The starting design is a 66-residue minibinder that rests a helix and a long C-terminal loop against its target, a DUF3846 domain-containing protein from Mycobacteriales (the sequence here may be a single domain of it). All structures and effects on binding are computed rather than measured, so they may be mistaken.

Target sequence: MITKTAHVFPQTGTDDTTARPDATSADVGQALRIGVDGSIDTIDLTRAQDGSYGTAICEAIGCRRYTITDVDAQTDMWIDDEGMPDLGDVEMVTATLNPLATLLLAEHREIYQPYFGVALFTGRDGERTTGLDAAHVMRLRTAAEAIASRPAHLEAFRQRVIAAVTRRA

Starting binder: MRRRRRSRYYYYYRIKIGRKNYFYVSPSLLPKIVKLLKRRGIPYEVKLVKLSEDTRVREPNLFAIL

Predicted starting complex, target first:
Amino acid sequence: MITKTAHVFPQTGTDDTTARPDATSADVGQALRIGVDGSIDTIDLTRAQDGSYGTAICEAIGCRRYTITDVDAQTDMWIDDEGMPDLGDVEMVTATLNPLATLLLAEHREIYQPYFGVALFTGRDGERTTGLDAAHVMRLRTAAEAIASRPAHLEAFRQRVIAAVTRRA
Amino acid sequence: MRRRRRSRYYYYYRIKIGRKNYFYVSPSLLPKIVKLLKRRGIPYEVKLVKLSEDTRVREPNLFAIL
């Protein structure tokens, strides 16, 4: 499985003189955000003047550095590159695991890991990041809501991950 | 839009397990992955690499390690 780690770091607040780029409707795209608490939000992302959504994505996730994984040919999922906890720390694994986002990804392709922290879904056109159009938002939201309506399934997945990280080698 | 720009490089650790199984982790992730590999008794090699900002990196197969 291939991922692309974008190098965009949000400014850490050491120099807050940078103005936000002026936004237009062409610079705004929609994304679907799935929180570790199971929240599902359609949000707007605004491109920076360099044409990148990178800063907006870091702000939406709450991270310094994101990583990206393919969902399918039209969809990317973004997560905090630094969001994985120490896997021996069961309390932190429990607190940061995102089973809803992981299971949504699993409906689209084989998964190789659980995912941690806030997840953000955007569109994609080749290597270019795009917003999700309305029909695409509705498909992802409907799928996420269907998974969320099965809390025993989410809990079973969570317990499988916890069992895996706690087993003795 | 295509623009020629100065290459930026990011540091990663390439972790190699066996002959052809490798993946990349950021410096912040390295201690967590190494701890897991040691806990599972999986031999590995680590190499610091510098990759251009355009390089796609292979993420870990954690289910195979866990």

The binder's helix runs past target Met84 to Asp86 and reaches the target backbone around Ala164 to Arg167. The loop follows target Ile111 to Pro114, while the binder's first strand lies beside the target's N-terminus. Each round makes one mutation in the baseline, the best design so far.

Round 1 puts glycine in place of binder Tyr10 and is expected to make little difference. The tyrosine, on the first strand, lies against target His7 and hydrogen bonds to its backbone, whereas glycine holds no lasting contact. The binder shifts, trading a salt bridge between its Arg56 and target Asp70 for one between its Arg5 and target Asp76, so gains may offset losses. The baseline is unchanged.

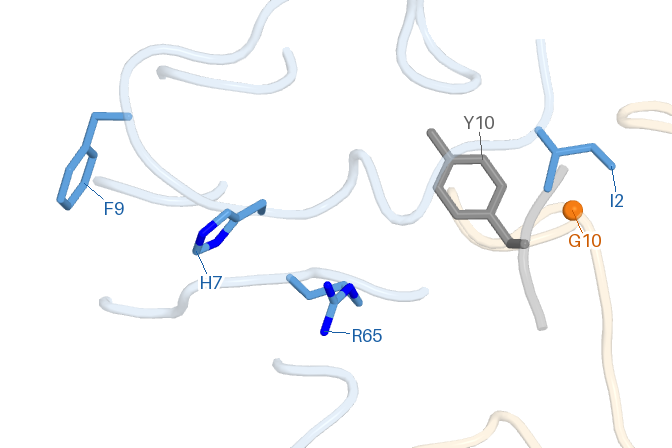
Glycine (orange) in place of binder Tyr10 (gray), with target Ile2, His7, Phe9 and Arg65 in blue. Dashes in these pictures mark polar contacts in a single prediction; some don't hold up in repeat predictions, and the text doesn't count them.

Tryptophan in place of binder Glu53, in round 2, is expected to help. The glutamate, in a loop, has no stable partner, but the tryptophan lies against target Glu127 in an adjusted pose. The benefit may come from the broad ring surface, from removing a negative charge near an acidic residue, or both. This design becomes the baseline.

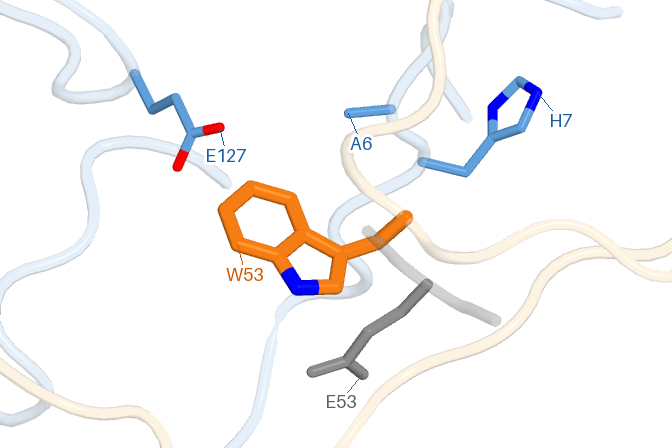
Tryptophan in place of binder Glu53, with target Ala6, His7 and Glu127.

Round 3 tries isoleucine in place of binder Leu29, with no real change expected. Either side chain reaches from the helix to target Met84, suggesting that the methionine accepts both shapes of hydrophobic partner. Leucine stays.

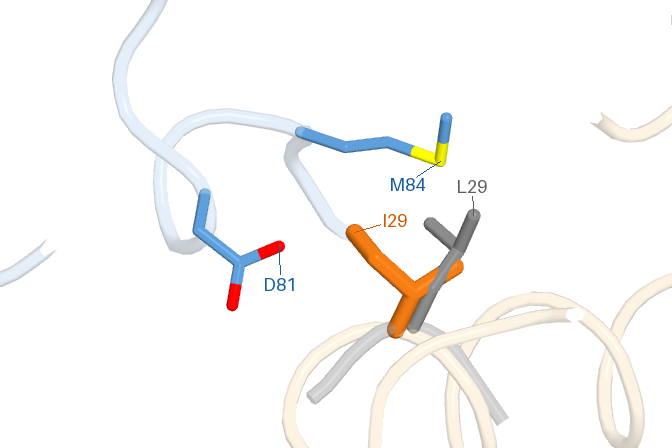
Isoleucine in place of binder Leu29, beside target Asp81 and Met84.

In round 4, valine in place of binder Arg56 is expected to hurt. This loop arginine touches target Lys4 and forms a salt bridge with Asp70, though it also sits near the target's positive Arg124. Valine just rests on target Thr5. The salt bridge seems to be worth more than any relief from repulsion, and arginine is kept.

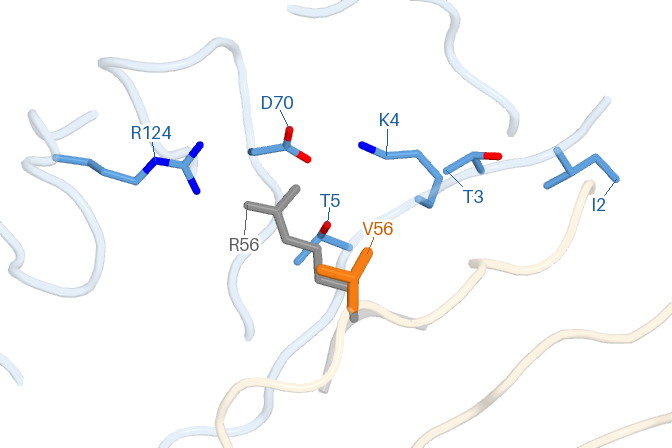
Valine in place of binder Arg56, with target Lys4, Thr5, Asp70 and Arg124.

Round 5 places tyrosine where the binder has Arg40, which is expected to hurt badly. From the helix, arginine hydrogen bonds to the backbone of target Ala164 and Arg167, despite sharing the latter's charge. Tyrosine gives up those bonds to lean on target Arg168, and binder Phe63 loses touch with target Phe157. A long, flexible hydrogen bond donor probably suits the exposed backbone at this target helix end better than a rigid ring. The mutation is dropped.

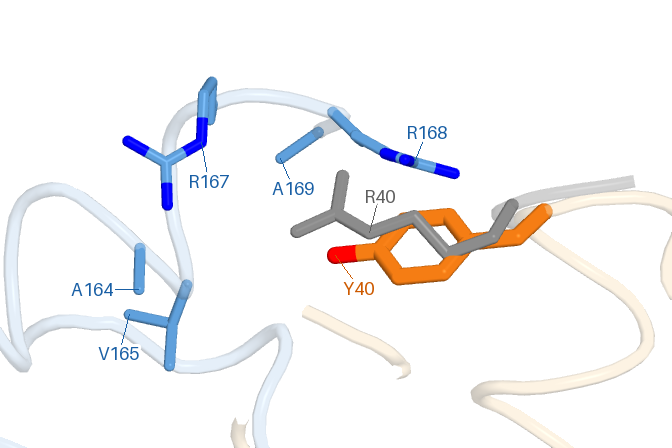
Tyrosine in place of binder Arg40, with target Ala164, Val165 and Arg167 to Ala169.

Methionine in place of binder Phe63, in round 6, is also expected to hurt a great deal. The ring nestles among target Ile111, Tyr112, Gln113, Pro114 and Phe157. Methionine preserves the backbone hydrogen bond to Tyr112 but no longer meets Pro114 or Phe157. The site appears to need the width of an aromatic ring, so phenylalanine remains.

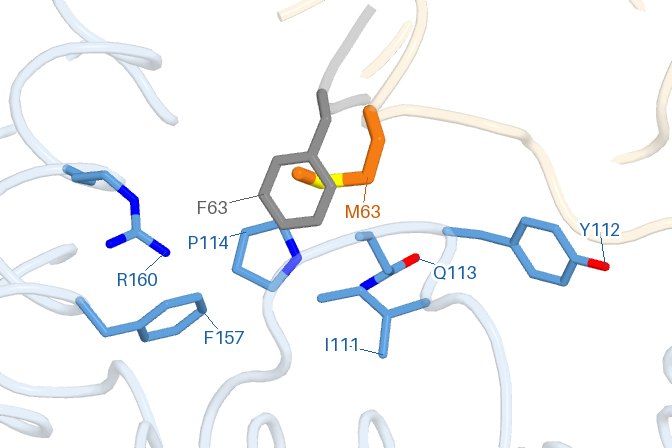
Methionine in place of binder Phe63, among target Ile111 to Pro114, Phe157 and Arg160.

Round 7 tests isoleucine in place of Leu66, the binder's C-terminal residue, and this is expected to hurt. Both side chains sit on target Ala164 and Val165, and both versions keep a backbone hydrogen bond to target Arg167. The contacts do not explain the difference. Leucine is retained.

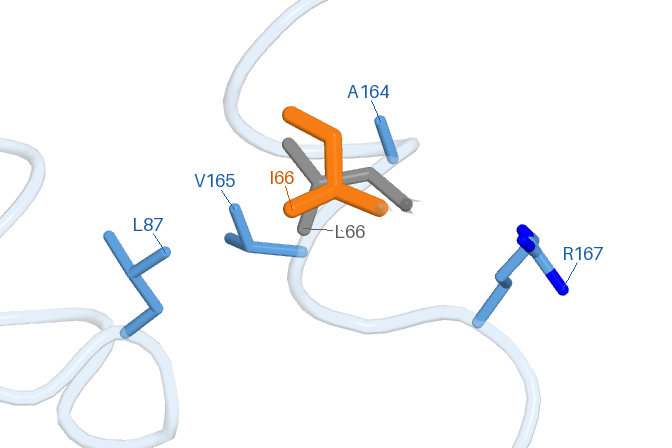
Isoleucine in place of binder Leu66, near target Leu87, Ala164, Val165 and Arg167.

With isoleucine in place of binder Arg39, round 8 is expected to hurt. Arginine extends from the helix to hydrogen bond with the backbone of target Val165. The shorter, nonpolar isoleucine side chain cannot make that bond and only grazes target Ala169, which likely accounts for the cost. The baseline stands.

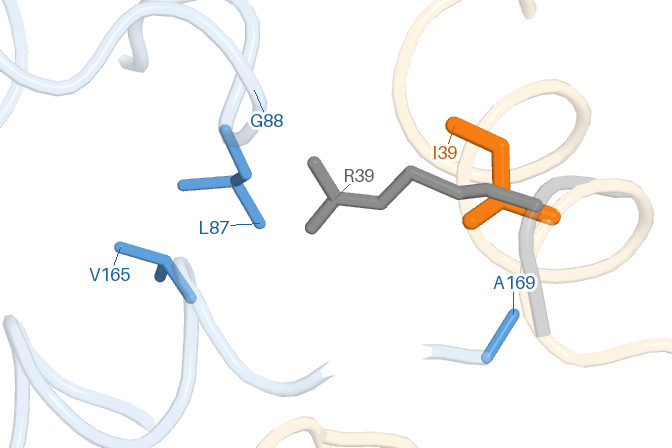
Isoleucine in place of binder Arg39, with target Leu87, Gly88, Val165 and Ala169.

Round 9 introduces lysine in place of binder Leu62, a mutation expected to hurt severely. Leucine fits against target Met84 and Gln113 while its backbone pairs with that of target Tyr112. The lysine variant cannot be placed reliably, so its contacts are unknown. Burying a charge in this largely nonpolar spot is a plausible problem, and leucine stays.

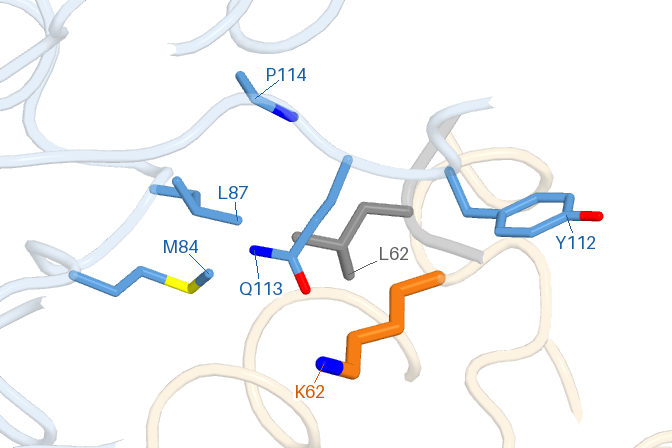
Lysine in place of binder Leu62, overlaid on the baseline pose with target Met84, Leu87 and Tyr112 to Pro114.

In round 10, phenylalanine in place of binder Glu59 is expected to hurt greatly. The loop glutamate makes a salt bridge with target Arg109 and a hydrogen bond with target Tyr115. A phenyl ring can supply neither, and no trustworthy pose emerges for the variant. These polar links may be what holds the loop in position. Glutamate is kept.

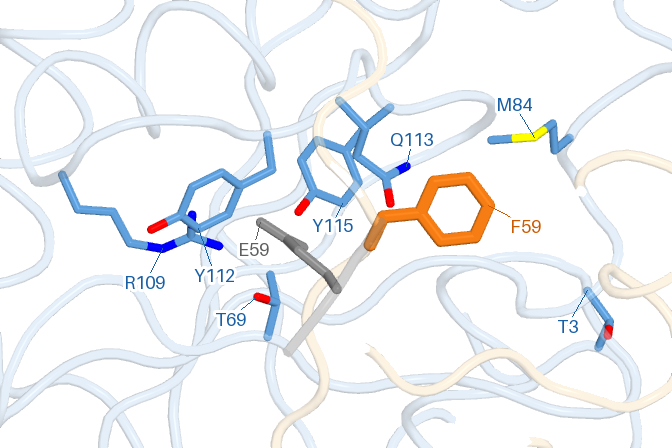
Phenylalanine in place of binder Glu59, with target residues including Thr69, Arg109 and Tyr115.

Valine in place of binder Pro60 follows in round 11 and is expected to hurt substantially. Proline only brushes target Tyr112 and Gln113, and valine only Tyr112. Yet the binder moves, breaking the hydrogen bond from its Ser26 to target Asp81 and the salt bridge from its Arg56 to target Asp70. Proline, which stays, probably matters because its restricted backbone shapes the loop.

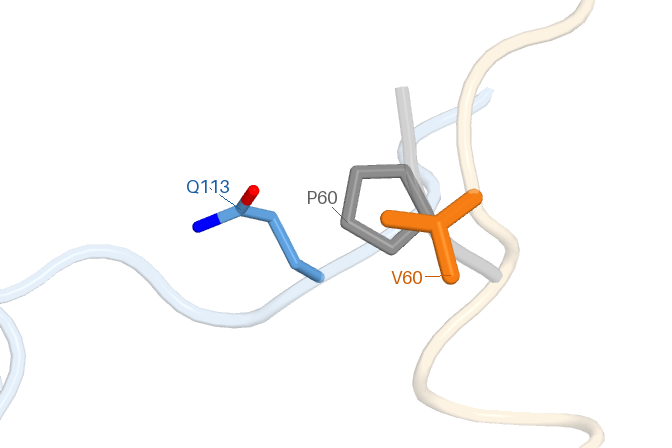
Valine in place of binder Pro60, next to target Gln113.

Round 12 puts glycine in place of binder Ser7, and it is expected to help. Neither residue holds a contact with the target, but the pose changes. Binder Arg2 gains a salt bridge with target Asp76, while also nearing target Arg124, and binder Arg4 settles onto target Ile68. Glycine permits backbone angles that serine disfavors, which may let the N-terminal tail turn toward this patch. The new baseline carries both Gly7 and Trp53.

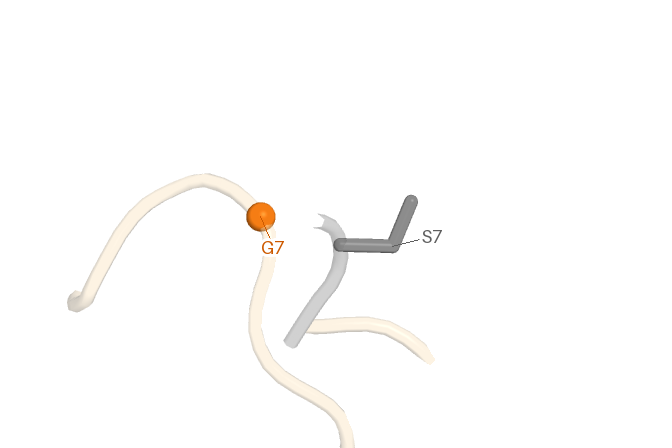
Glycine in place of binder Ser7, with no target residue near enough to show.

Phenylalanine in place of binder Arg4, in round 13, is expected to hurt badly. On the target, the arginine lies along Ile68, forms a salt bridge with Asp76 and hydrogen bonds to Thr129 and the backbone of Glu127. Phenylalanine finds no lasting partner, and in the altered pose the salt bridges from binder Arg2 to target Asp76 and binder Arg56 to target Glu127 also go. Bulk alone apparently cannot replace charge and hydrogen bonding here, and the mutation is discarded.

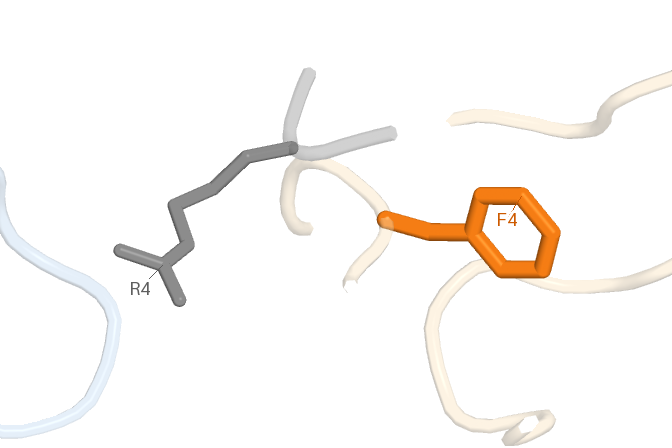
Phenylalanine in place of binder Arg4, with the earlier binder overlaid on the new pose and no target residue in range.

Round 14 tries phenylalanine in place of binder Leu66 and is expected to hurt. The ring keeps leucine's contacts and adds target Pro114, but the binder repositions, parting its Arg2 from target Asp76 and its Arg4 from target Ile68. A local gain may thus be outweighed elsewhere. Since isoleucine also fares worse, leucine's particular shape may matter, and it is retained.

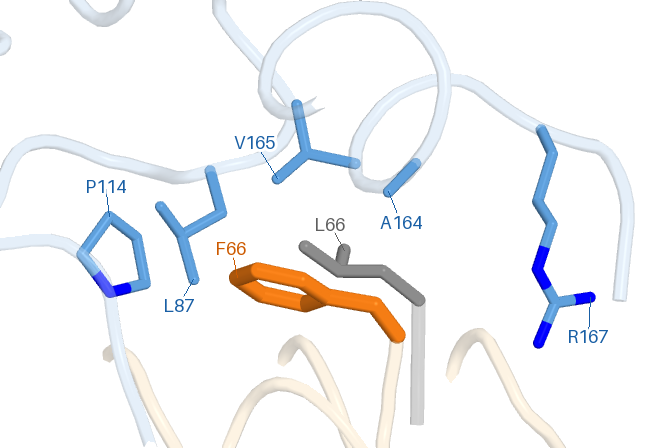
Phenylalanine in place of binder Leu66, with target Leu87, Pro114, Ala164, Val165 and Arg167.

In round 15, serine in place of binder Leu29 is expected to hurt. Leucine covers target Met84, while the small, polar serine scarcely reaches it or target Asp81. Binder Ile33 comes onto Met84 as the pose shifts, but the tail loses contacts with target Asp76 and Ile68. Given that isoleucine is tolerated, this position seems to need a sizeable hydrophobic side chain. The baseline keeps leucine.

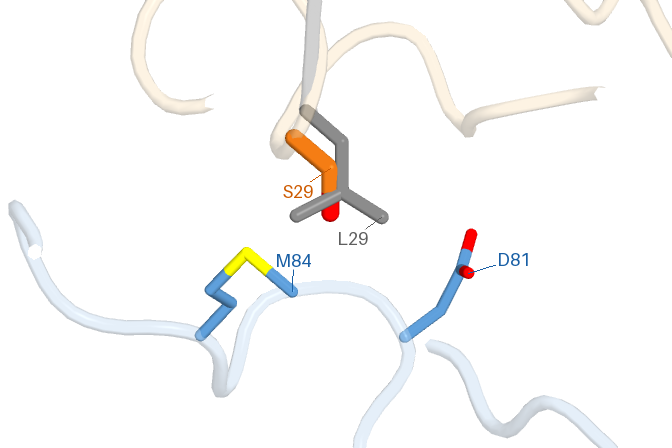
Serine in place of binder Leu29, beside target Asp81 and Met84.

Round 16 brings alanine in place of binder Arg2, which is expected to hurt heavily. Arginine forms salt bridges with target Asp70 and Asp76 and lies against Ile68, pairing with it backbone to backbone. Alanine keeps none of this, and binder Arg4 slips off target Ile68 as the pose changes. Because even the backbone bond disappears, the charged side chain probably helps pin the tail down. Arginine stays.

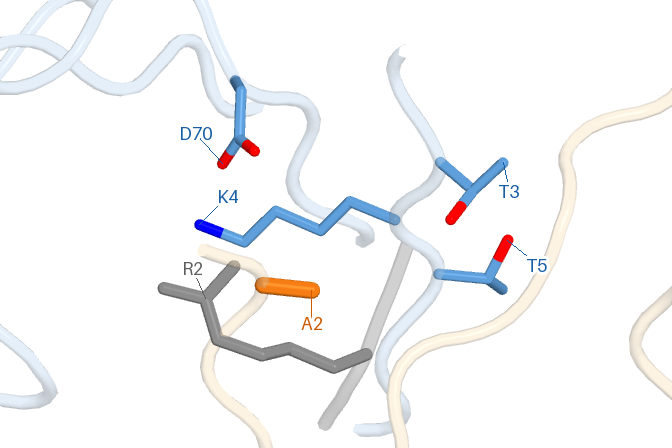
Alanine in place of binder Arg2, with the earlier binder overlaid on the new pose near target Thr3 to Thr5 and Asp70.

Alanine in place of binder Ser28, in round 17, is expected to hurt. This helix serine hydrogen bonds to both the side chain and the backbone of target Asp81. Alanine merely skims target Asp81 and Glu82, and the binder shifts, again losing tail contacts with target Asp76 and Ile68. The hydroxyl likely helps position the helix, and serine is kept.

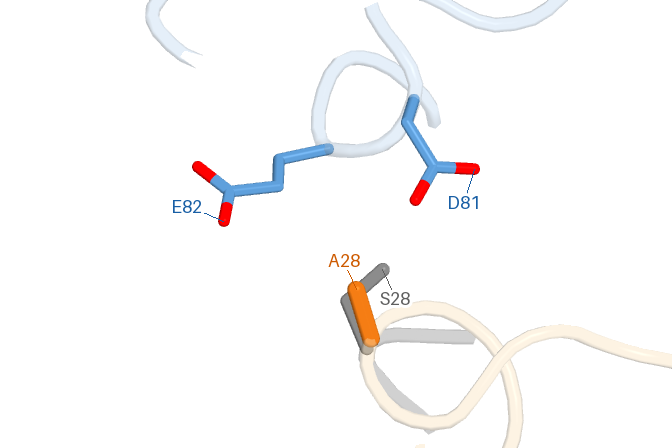
Alanine in place of binder Ser28, with target Asp81 and Glu82.

Round 18 tests tyrosine in place of binder Arg3, and this is expected to hurt a great deal. Arginine lies against target Arg65, so removing its like charge might seem useful. However, tyrosine holds no contact, and in the changed pose binder Arg2, Arg4 and Arg56 lose their links to target Asp76, Ile68 and Glu127, respectively. The tail may work as a unit, though the local contacts leave the need for arginine unexplained. The mutation is not adopted.

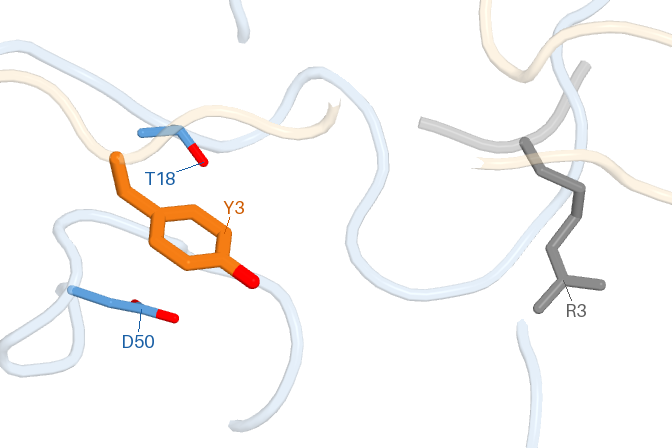
Tyrosine in place of binder Arg3, with the earlier binder overlaid on the new pose near target Thr18 and Asp50.

The best design overall comes from round 12, with glycine in place of Ser7 and tryptophan in place of Glu53. Together these mutations are expected to help greatly relative to the start, and the interface is predicted with confidence.

Final binder: MRRRRRGRYYYYYRIKIGRKNYFYVSPSLLPKIVKLLKRRGIPYEVKLVKLSWDTRVREPNLFAIL

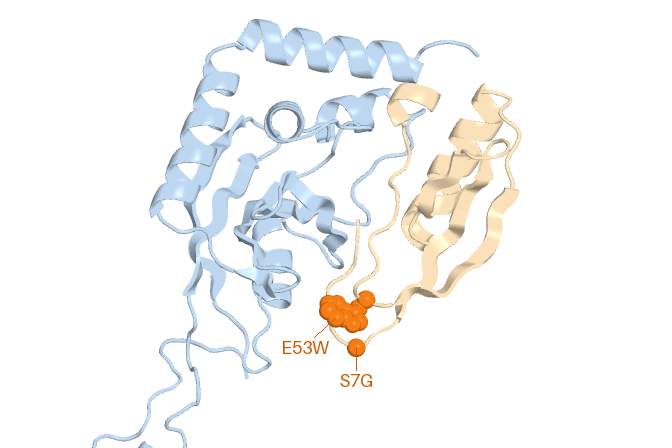
The final complex, with the target in pale blue, the binder in pale orange and its changed residues, Gly7 and Trp53, as orange spheres.

The predictions favor a binder anchored by its C-terminal loop. There, Phe63 supplies an aromatic ring for target Pro114 and Phe157, Leu62 a nonpolar side chain for target Met84 and Gln113, and Glu59 an acid for target Arg109 and Tyr115, with Pro60 probably setting the shape. Leucine is preferred at binder position 66, and tryptophan over glutamate at 53. Along the binder's helix, the favored pattern is a hydroxyl at 28 for target Asp81, leucine or isoleucine at 29 for target Met84, and arginines at 39 and 40 for the backbone of target Ala164 to Arg167.

The target's acidic Asp70, Asp76 and Glu127 are best met by arginines at binder positions 2, 4 and 56, supported by arginine at 3 and glycine at 7. The predictions argue against exchanging the interface's charged side chains for nonpolar or aromatic ones, even where a like charge sits nearby. They also disfavor a positive charge at 62, a slimmer side chain at 63, and extra local contact that comes at the cost of dislodging the N-terminal tail.